The starting design was a 93-residue helical minibinder directed against a host attachment protein from Myxococcales bacterium FL481. Nothing here rests on binding measurements; every structure and outcome was computed.

Target sequence: MKLGNTWILVADASRGRILLQRRDGAALERVFTADFRNPGLEPGPTRRQQHQQRRTGPHSAARRDRSQRHAHAEFARELAGTLDQATHAAALDHIVLVAPPALLGEIRTHMSSPARGRVCAELHKDYVRMTDRELTRRLGDVLYFAPRPAV

Starting design: SEIRRRLSPEELAAYERIRAAYARLVRRAAGSPDLSWLTPARARFLRKYRELEAEIRRAGPDSPRARQRFVRTAQILLLGAMNQDEEAYLASR

In silico complex, binder last:
Amino acid sequence: MKLGNTWILVADASRGRILLQRRDGAALERVFTADFRNPGLEPGPTRRQQHQQRRTGPHSAARRDRSQRHAHAEFARELAGTLDQATHAAALDHIVLVAPPALLGEIRTHMSSPARGRVCAELHKDYVRMTDRELTRRLGDVLYFAPRPAV
Amino acid sequence: SEIRRRLSPEELAAYERIRAAYARLVRRAAGSPDLSWLTPARARFLRKYRELEAEIRRAGPDSPRARQRFVRTAQILLLGAMNQDEEAYLASR
Repeated sequence: MKLGNTWILVADASRGRILLQRRDGAALERVFTADFRNPGLEPGPTRRQQHQQRRTGPHSAARRDRSQRHAHAEFARELAGTLDQATHAAALDHIVLVAPPALLGEIRTHMSSPARGRVCAELHKDYVRMTDRELTRRLGDVLYFAPRPAV
Repeated sequence: SEIRRRLSPEELAAYERIRAAYARLVRRAAGSPDLSWLTPARARFLRKYRELEAEIRRAGPDSPRARQRFVRTAQILLLGAMNQDEEAYLASR
């Protein structure tokens, strides 16, 4: 792998964050101070839930499933768009994707061709709940000690 | 500016760092007749920063998503300028 700044996206259906490994750094650092949150999957009562007490039939389950798929796609689009912007701005050299299979597939679908070309590793795991220290340790062999091509 | 009043403490810290970087580049441009230091990434950052600030103002200063989008986009542009500077240094060795 060529030396460079690596951005690591760690996400699941409800949350995500992006970490940076600089070309000379061992520890991961946060790129953004605030996590990404999927507003379509936030729990809690709403006025719609109160007005929709009659939604106990089969149609309620189907509508809930369709709404979840929409929220997943919109969240994946937001994450992919952020990686596209960073690629266009030359802010990253490599991308690592860490997410459950369905979300990771959605993210790749929405990524631009240049951004997909920067992806050097994909981990089909939900590591969102790991601390940054635990993640640094878990990803150490993928990020720091991966073999680099001879030139 | 008005955008500072509506930022969370975390957003404010990021915004102030980005604005300071913008101000340094503007001062450097004003104080130098030679612009060879102005890399494509730095030029992109300078050009886009004012547009982003105006966009957030129009989107509504009470919009959490618009503020977050502004801070993230500006951070991305600044990181691009820093990364391009580092690449140029290493290539010159």

The binder sat on the target through helices 4 and 5. On helix 4, R72 lay against target F32 and F36, formed a salt bridge with E78 and hydrogen-bonded to the backbone of A34 and D35. Binder Q75 and I76 also met target F32, with I76 extending to Q85 and A86, and binder L79 rested on target W7. Binder N83 hydrogen-bonded to target N5, R23, D93 and the A90 backbone. On helix 5, E86 and E87 both paired with target R23.

Each mutant was compared with its parent, the best design up to that point.

## E87D

The predicted change in binding for E87D was an increase. On binder helix 5, E87 had paired with target R23 but also lay near the like-charged D93. The shorter aspartate made no steady contact, and binder N83 lost its hydrogen bond to target D93. Relief of charge repulsion may have outweighed these losses. This mutant became the parent.

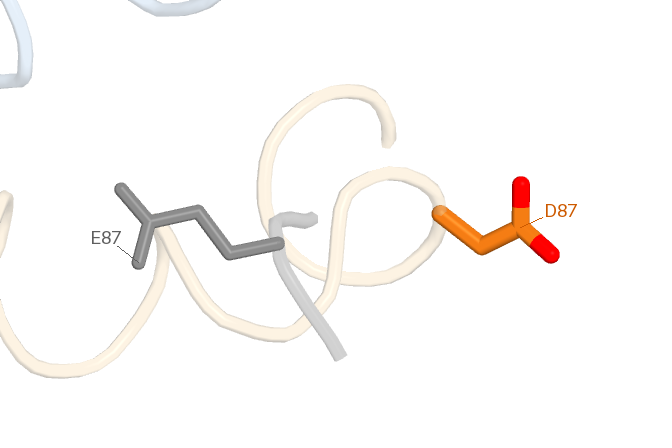
E87D, with the old binder overlaid on the new pose and no target residue close enough to draw; close-ups show old side chains in gray, new ones in orange and target residues in blue. The close-ups each come from a single predicted structure, whose polar contacts are dashed; the discussion ignores those that don't recur across predictions.

## R72M

Checked in silico, R72M looked like a downgrade. Methionine preserved the helix 4 contacts with target F32 and F36 but could not form the salt bridge to E78. Binder L79 gained a contact with target A91 and binder N83 regained its bond to D93, apparently too little to compensate. The parent was kept.

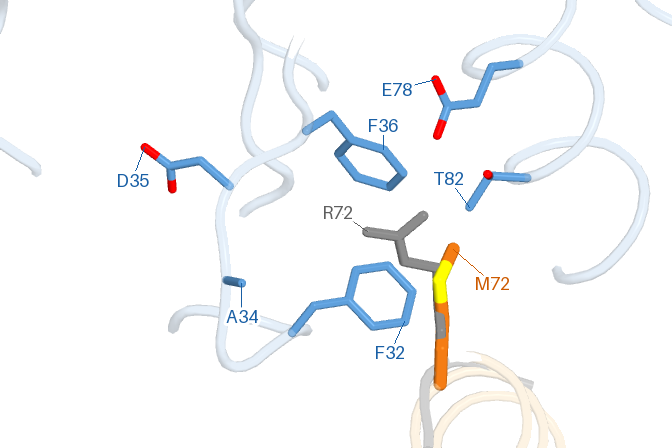
R72M with target F32, A34, D35, F36, E78 and T82.

## E10K, R44A, R72E and E86R

Together, E10K, R44A, R72E and E86R severely compromised predicted affinity, and the complex could not be modelled reliably. Binder E10 (helix 2) and R44 (helix 3) had only grazed the target. R72E put an acid where arginine had paired with target E78, and E86R put a positive charge where glutamate had lain against target R23. Either reversal could have caused repulsion, but neither was isolated. All four were discarded.

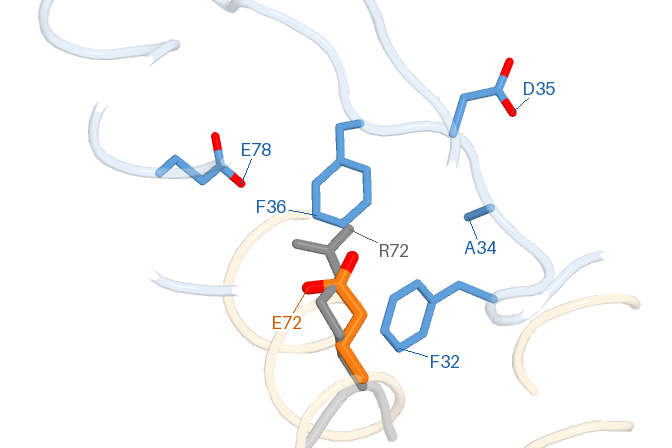
R72E with target F32, A34, D35, F36 and E78.

## R42K and R47E

For R42K with R47E, the computed effect on binding was an increase. Neither helix 3 position had a steady contact with the target before or after, so the contacts did not explain the gain. Both mutations were carried forward.

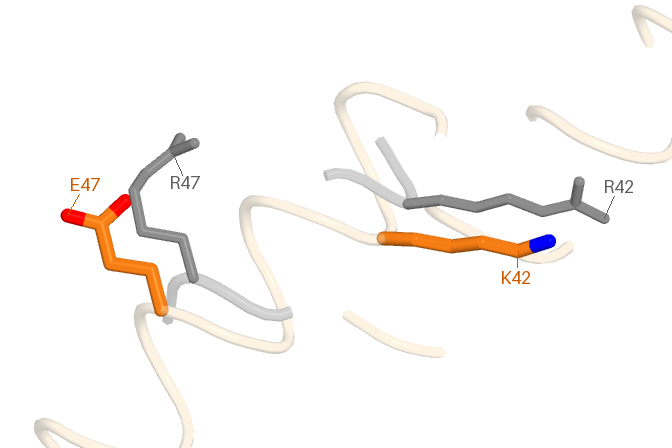
R42K and R47E, with no target residue close enough to draw.

## E10Q and N83D

In the model, E10Q with N83D appeared to weaken the binder. N83, on helix 4, had hydrogen-bonded to target N5 and the A90 backbone, whereas aspartate only brushed K2 and R23. Binder E86 also lost its bonds to target N5, R22 and R23, and Q10 sat more loosely on target T33. An aspartate side chain cannot donate hydrogen bonds as asparagine does, which may have unsettled this polar cluster. Neither mutation was kept.

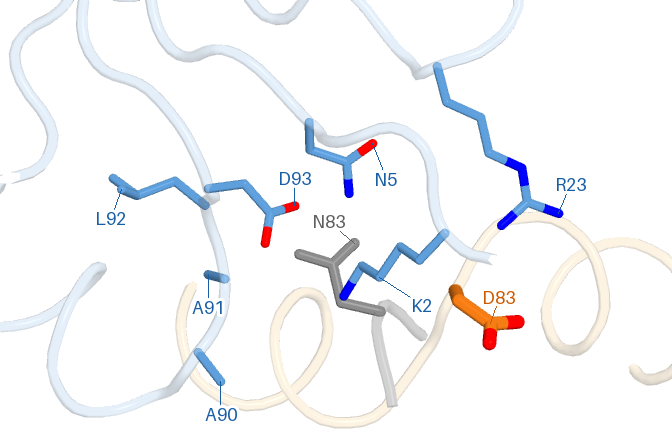
N83D with target K2, N5, R23, A90, A91, L92 and D93.

## R72Y and D87L

The R72Y and D87L mutations lowered predicted affinity. Tyrosine still touched target F32 and traded a backbone bond to D35 for one to A34, but lost F36 and the E78 salt bridge. Binder D87, which in this parent paired with target K2 and R23, gave way to a leucine that merely leaned on R23. Binder Q75, L79 and E86 also lost contacts with target F32, W7 and N5, respectively. Lost charge pairing at either site could have contributed, and the parent was retained.

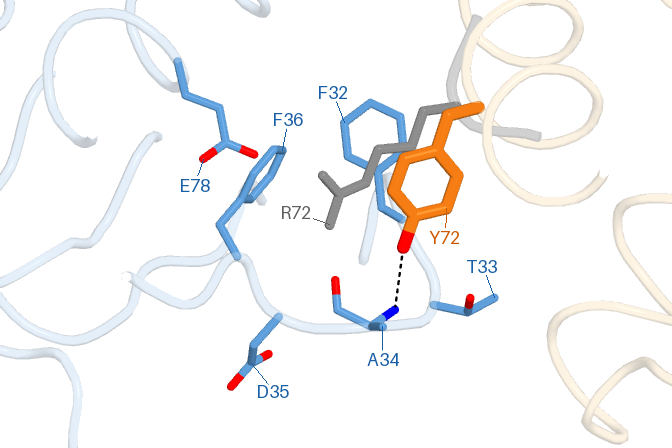
R72Y with target F32, T33, A34, D35, F36 and E78.

## A23E, Y49F, Q84D and E86L

The predicted change in binding for A23E, Y49F, Q84D and E86L was a large increase. Binder positions 23 (helix 2) and 49 (helix 3) stayed clear of the target, and the loop residue D84 just reached target R23. Binder E86 had bonded to target N5, R22 and R23; leucine instead nestled against N5, L20 and R22.

Binder D87 gained a salt bridge to target R22, and binder Q75 a hydrogen bond to the target V31 backbone. Binder N83 lost its bond to the target A90 backbone but bonded to N5 through its own backbone. Nonpolar contact at position 86, with D87 supplying the charge pairing, was a plausible source of the gain, although no mutation was tested alone. All four entered the parent.

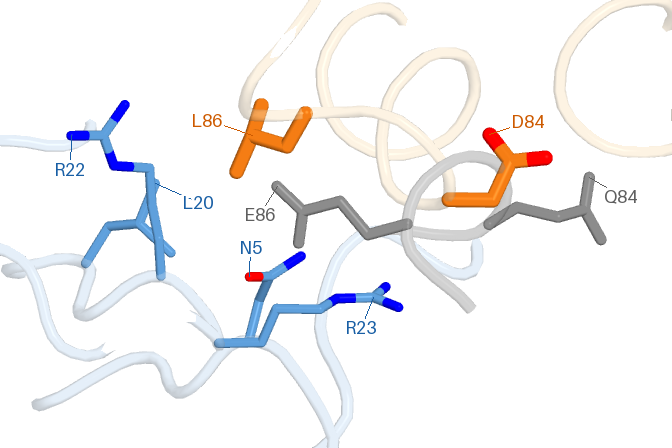
E86L and Q84D with target N5, L20, R22 and R23, the old binder overlaid on the new pose.

## R65N

Tested computationally, R65N made little difference. R65, on binder helix 4, had formed a second salt bridge to target E78, and asparagine made no steady contact. That bridge seemed dispensable, perhaps because binder R72 engaged the same glutamate. The parent was unchanged.

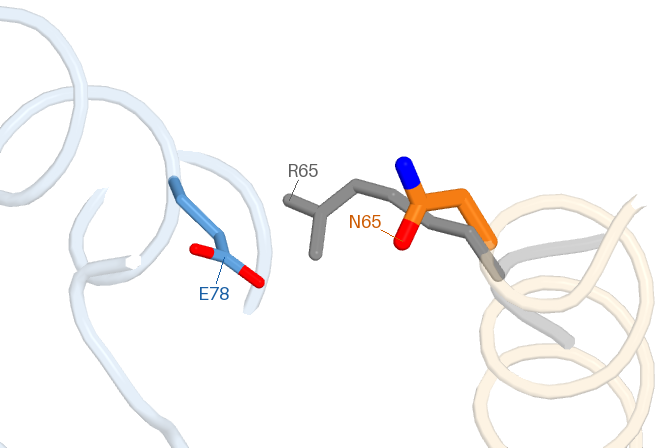
R65N with target E78.

## R65Q, R72K, L79V and D87E

The combination of R65Q, R72K, L79V and D87E reduced modelled affinity. Binder Q65 lost the bridge to target E78. K72 kept its own bridge and both phenylalanine contacts, but not the bond to the target D35 backbone. V79 touched target W7 and A91, while E87 only skimmed target R22, with which aspartate had paired. Binder N83 gained contacts with target N5 and A90. The losses at positions 72 and 87 were plausible but unseparated causes, and the mutant was dropped.

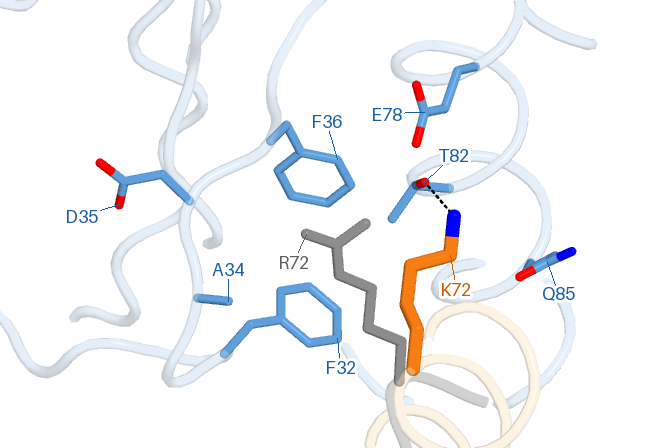
R72K with target F32, A34, D35, F36, E78, T82 and Q85.

## R65S, Q68R, Q75R and I76L

For R65S, Q68R, Q75R and I76L, all on helix 4, the computed effect was a large decrease in binding, with no dependable placement of the binder. Binder R65 had paired with target E78, and Q68 had grazed A34. More centrally, binder Q75 had engaged target V31 and F32, and I76 had fitted against F32, Q85 and A86. A longer, charged residue at 75 or different branching at 76 may have spoiled that fit. None was retained.

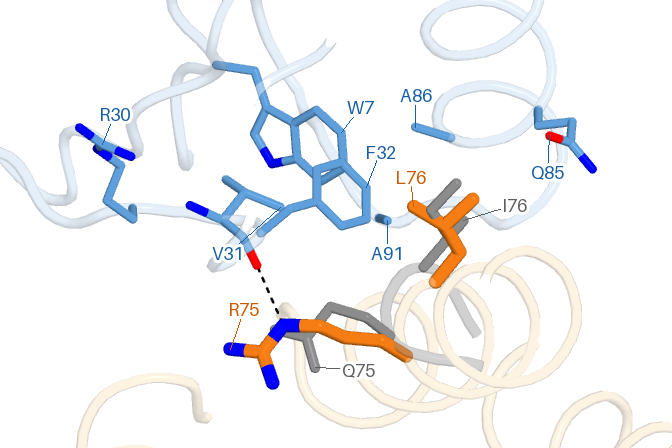
I76L and Q75R with target W7, R30, V31, F32, Q85, A86 and A91.

## E10D, A41V, R72Q and I76L

Evaluated in silico, E10D, A41V, R72Q and I76L looked like a major downgrade, and the binding mode was uncertain. Binder E10 had lightly touched target T33, and A41 (helix 3) had done likewise at A89 and A90. Binder R72 and I76 had both rested on target F32, so changing them together, and removing the charge facing E78, probably undermined the core of the interface. The parent stood.

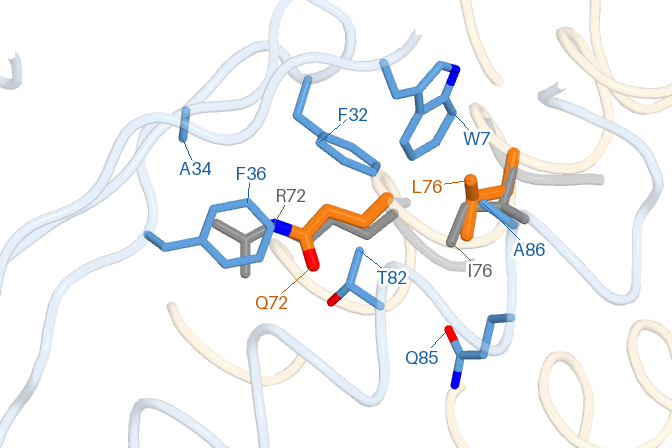
I76L and R72Q with target W7, F32, A34, F36, T82, Q85 and A86.

## E10S and I76F

The E10S and I76F mutations sharply cut predicted affinity and left no credible model of the complex. Binder E10 had made only marginal contact with target T33, so I76F was the likelier cause. An aromatic ring may have been too bulky for the space that isoleucine filled among target F32, Q85 and A86. Both were rejected.

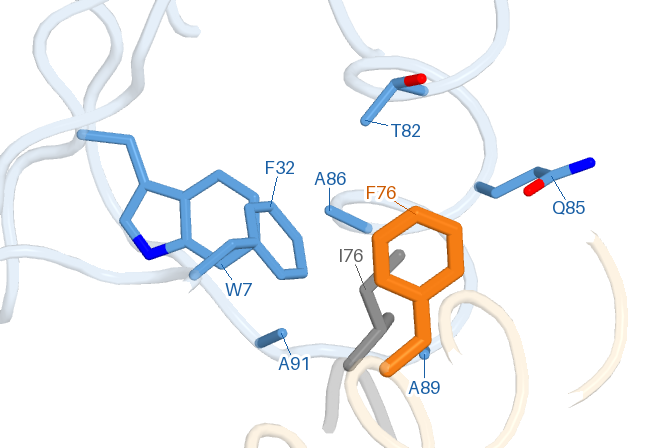
I76F with target W7, F32, T82, Q85, A86, A89 and A91.

## E10D and R65A

The predicted change in binding for E10D with R65A was negligible. Binder D10 grazed target T33 as glutamate had, and A65 gave up the bridge to target E78. Both positions thus appeared tolerant, suggesting that E10D had not driven the earlier loss. The parent was kept.

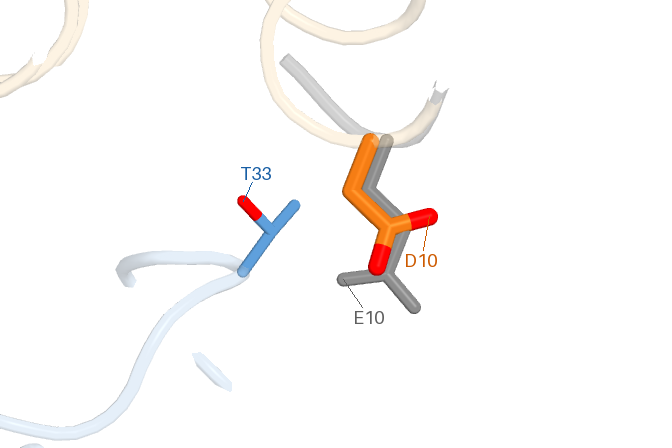
E10D with target T33.

## D84E

In the model, D84E looked neutral. Both acids in this binder loop only brushed target R23, so the extra methylene apparently added nothing useful. D84 was retained.

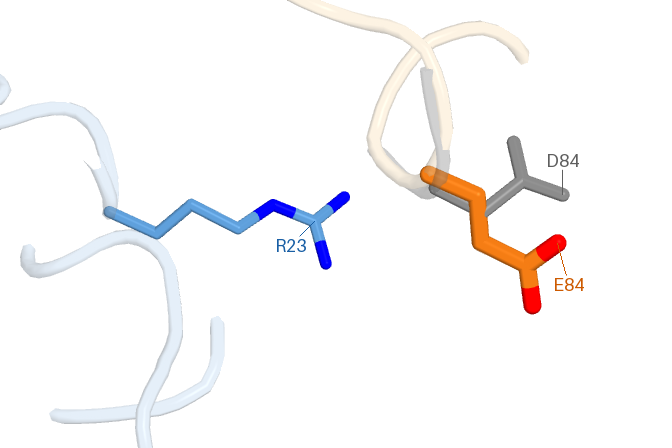
D84E with target R23.

## R72L

The R72L mutation compromised predicted affinity. Leucine stayed against target F32 and F36 but lost the E78 bridge and the D35 backbone bond, and binder Q75 lost its bond to target V31. Binder N83, L90 and R93 gained contacts with target A90, E29 and R30, respectively. As with methionine, nonpolar contact seemed unable to replace arginine's polar interactions, and R72 was retained.

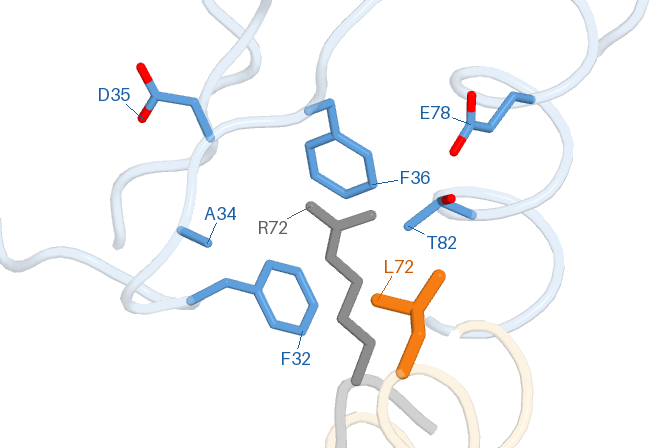
R72L with target F32, A34, D35, F36, E78 and T82.

## The final design and the target's preferences

The best design overall carried A23E, R42K, R47E, Y49F, Q84D, E86L and E87D. It was predicted to bind far better than the starting design, with a confidently modelled interface.

Final design: SEIRRRLSPEELAAYERIRAAYERLVRRAAGSPDLSWLTPAKARFLEKFRELEAEIRRAGPDSPRARQRFVRTAQILLLGAMNDDLDAYLASR

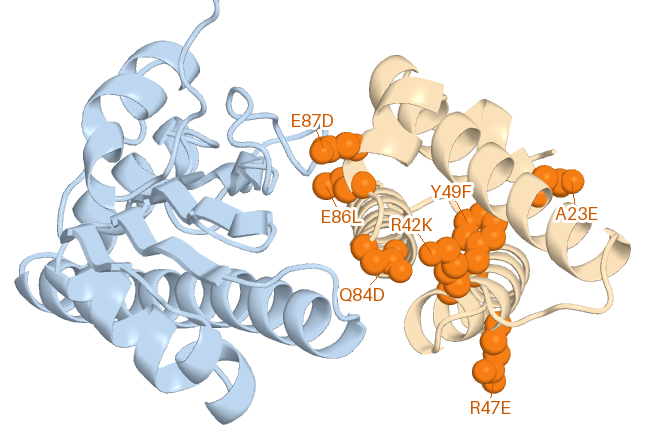
The final complex, with the target in pale blue, the binder in pale orange and side chains that differ from the start as orange spheres.

On binder helix 4, the predictions favored arginine at position 72, which combined contact with target F32 and F36, a salt bridge to E78 and a backbone hydrogen bond. They also favored isoleucine at 76, against target F32, Q85 and A86; every mutant that replaced it fared far worse, though each carried other mutations. The best design kept a neutral amide at 75 for target V31 and F32, leucine at 79 for W7, and asparagine at 83 for N5, R23 and D93.

On helix 5, the models favored a short acid at 87 near target R22 and, with support only from a combined mutant, leucine at 86 against target N5, L20 and R22. Binder positions 10 and 65 tolerated the changes tested away from the core, and 84 accepted either acid. The predictions argued against removing the positive charge at 72 and, less directly, against reshaping 76 or placing an acid at 83.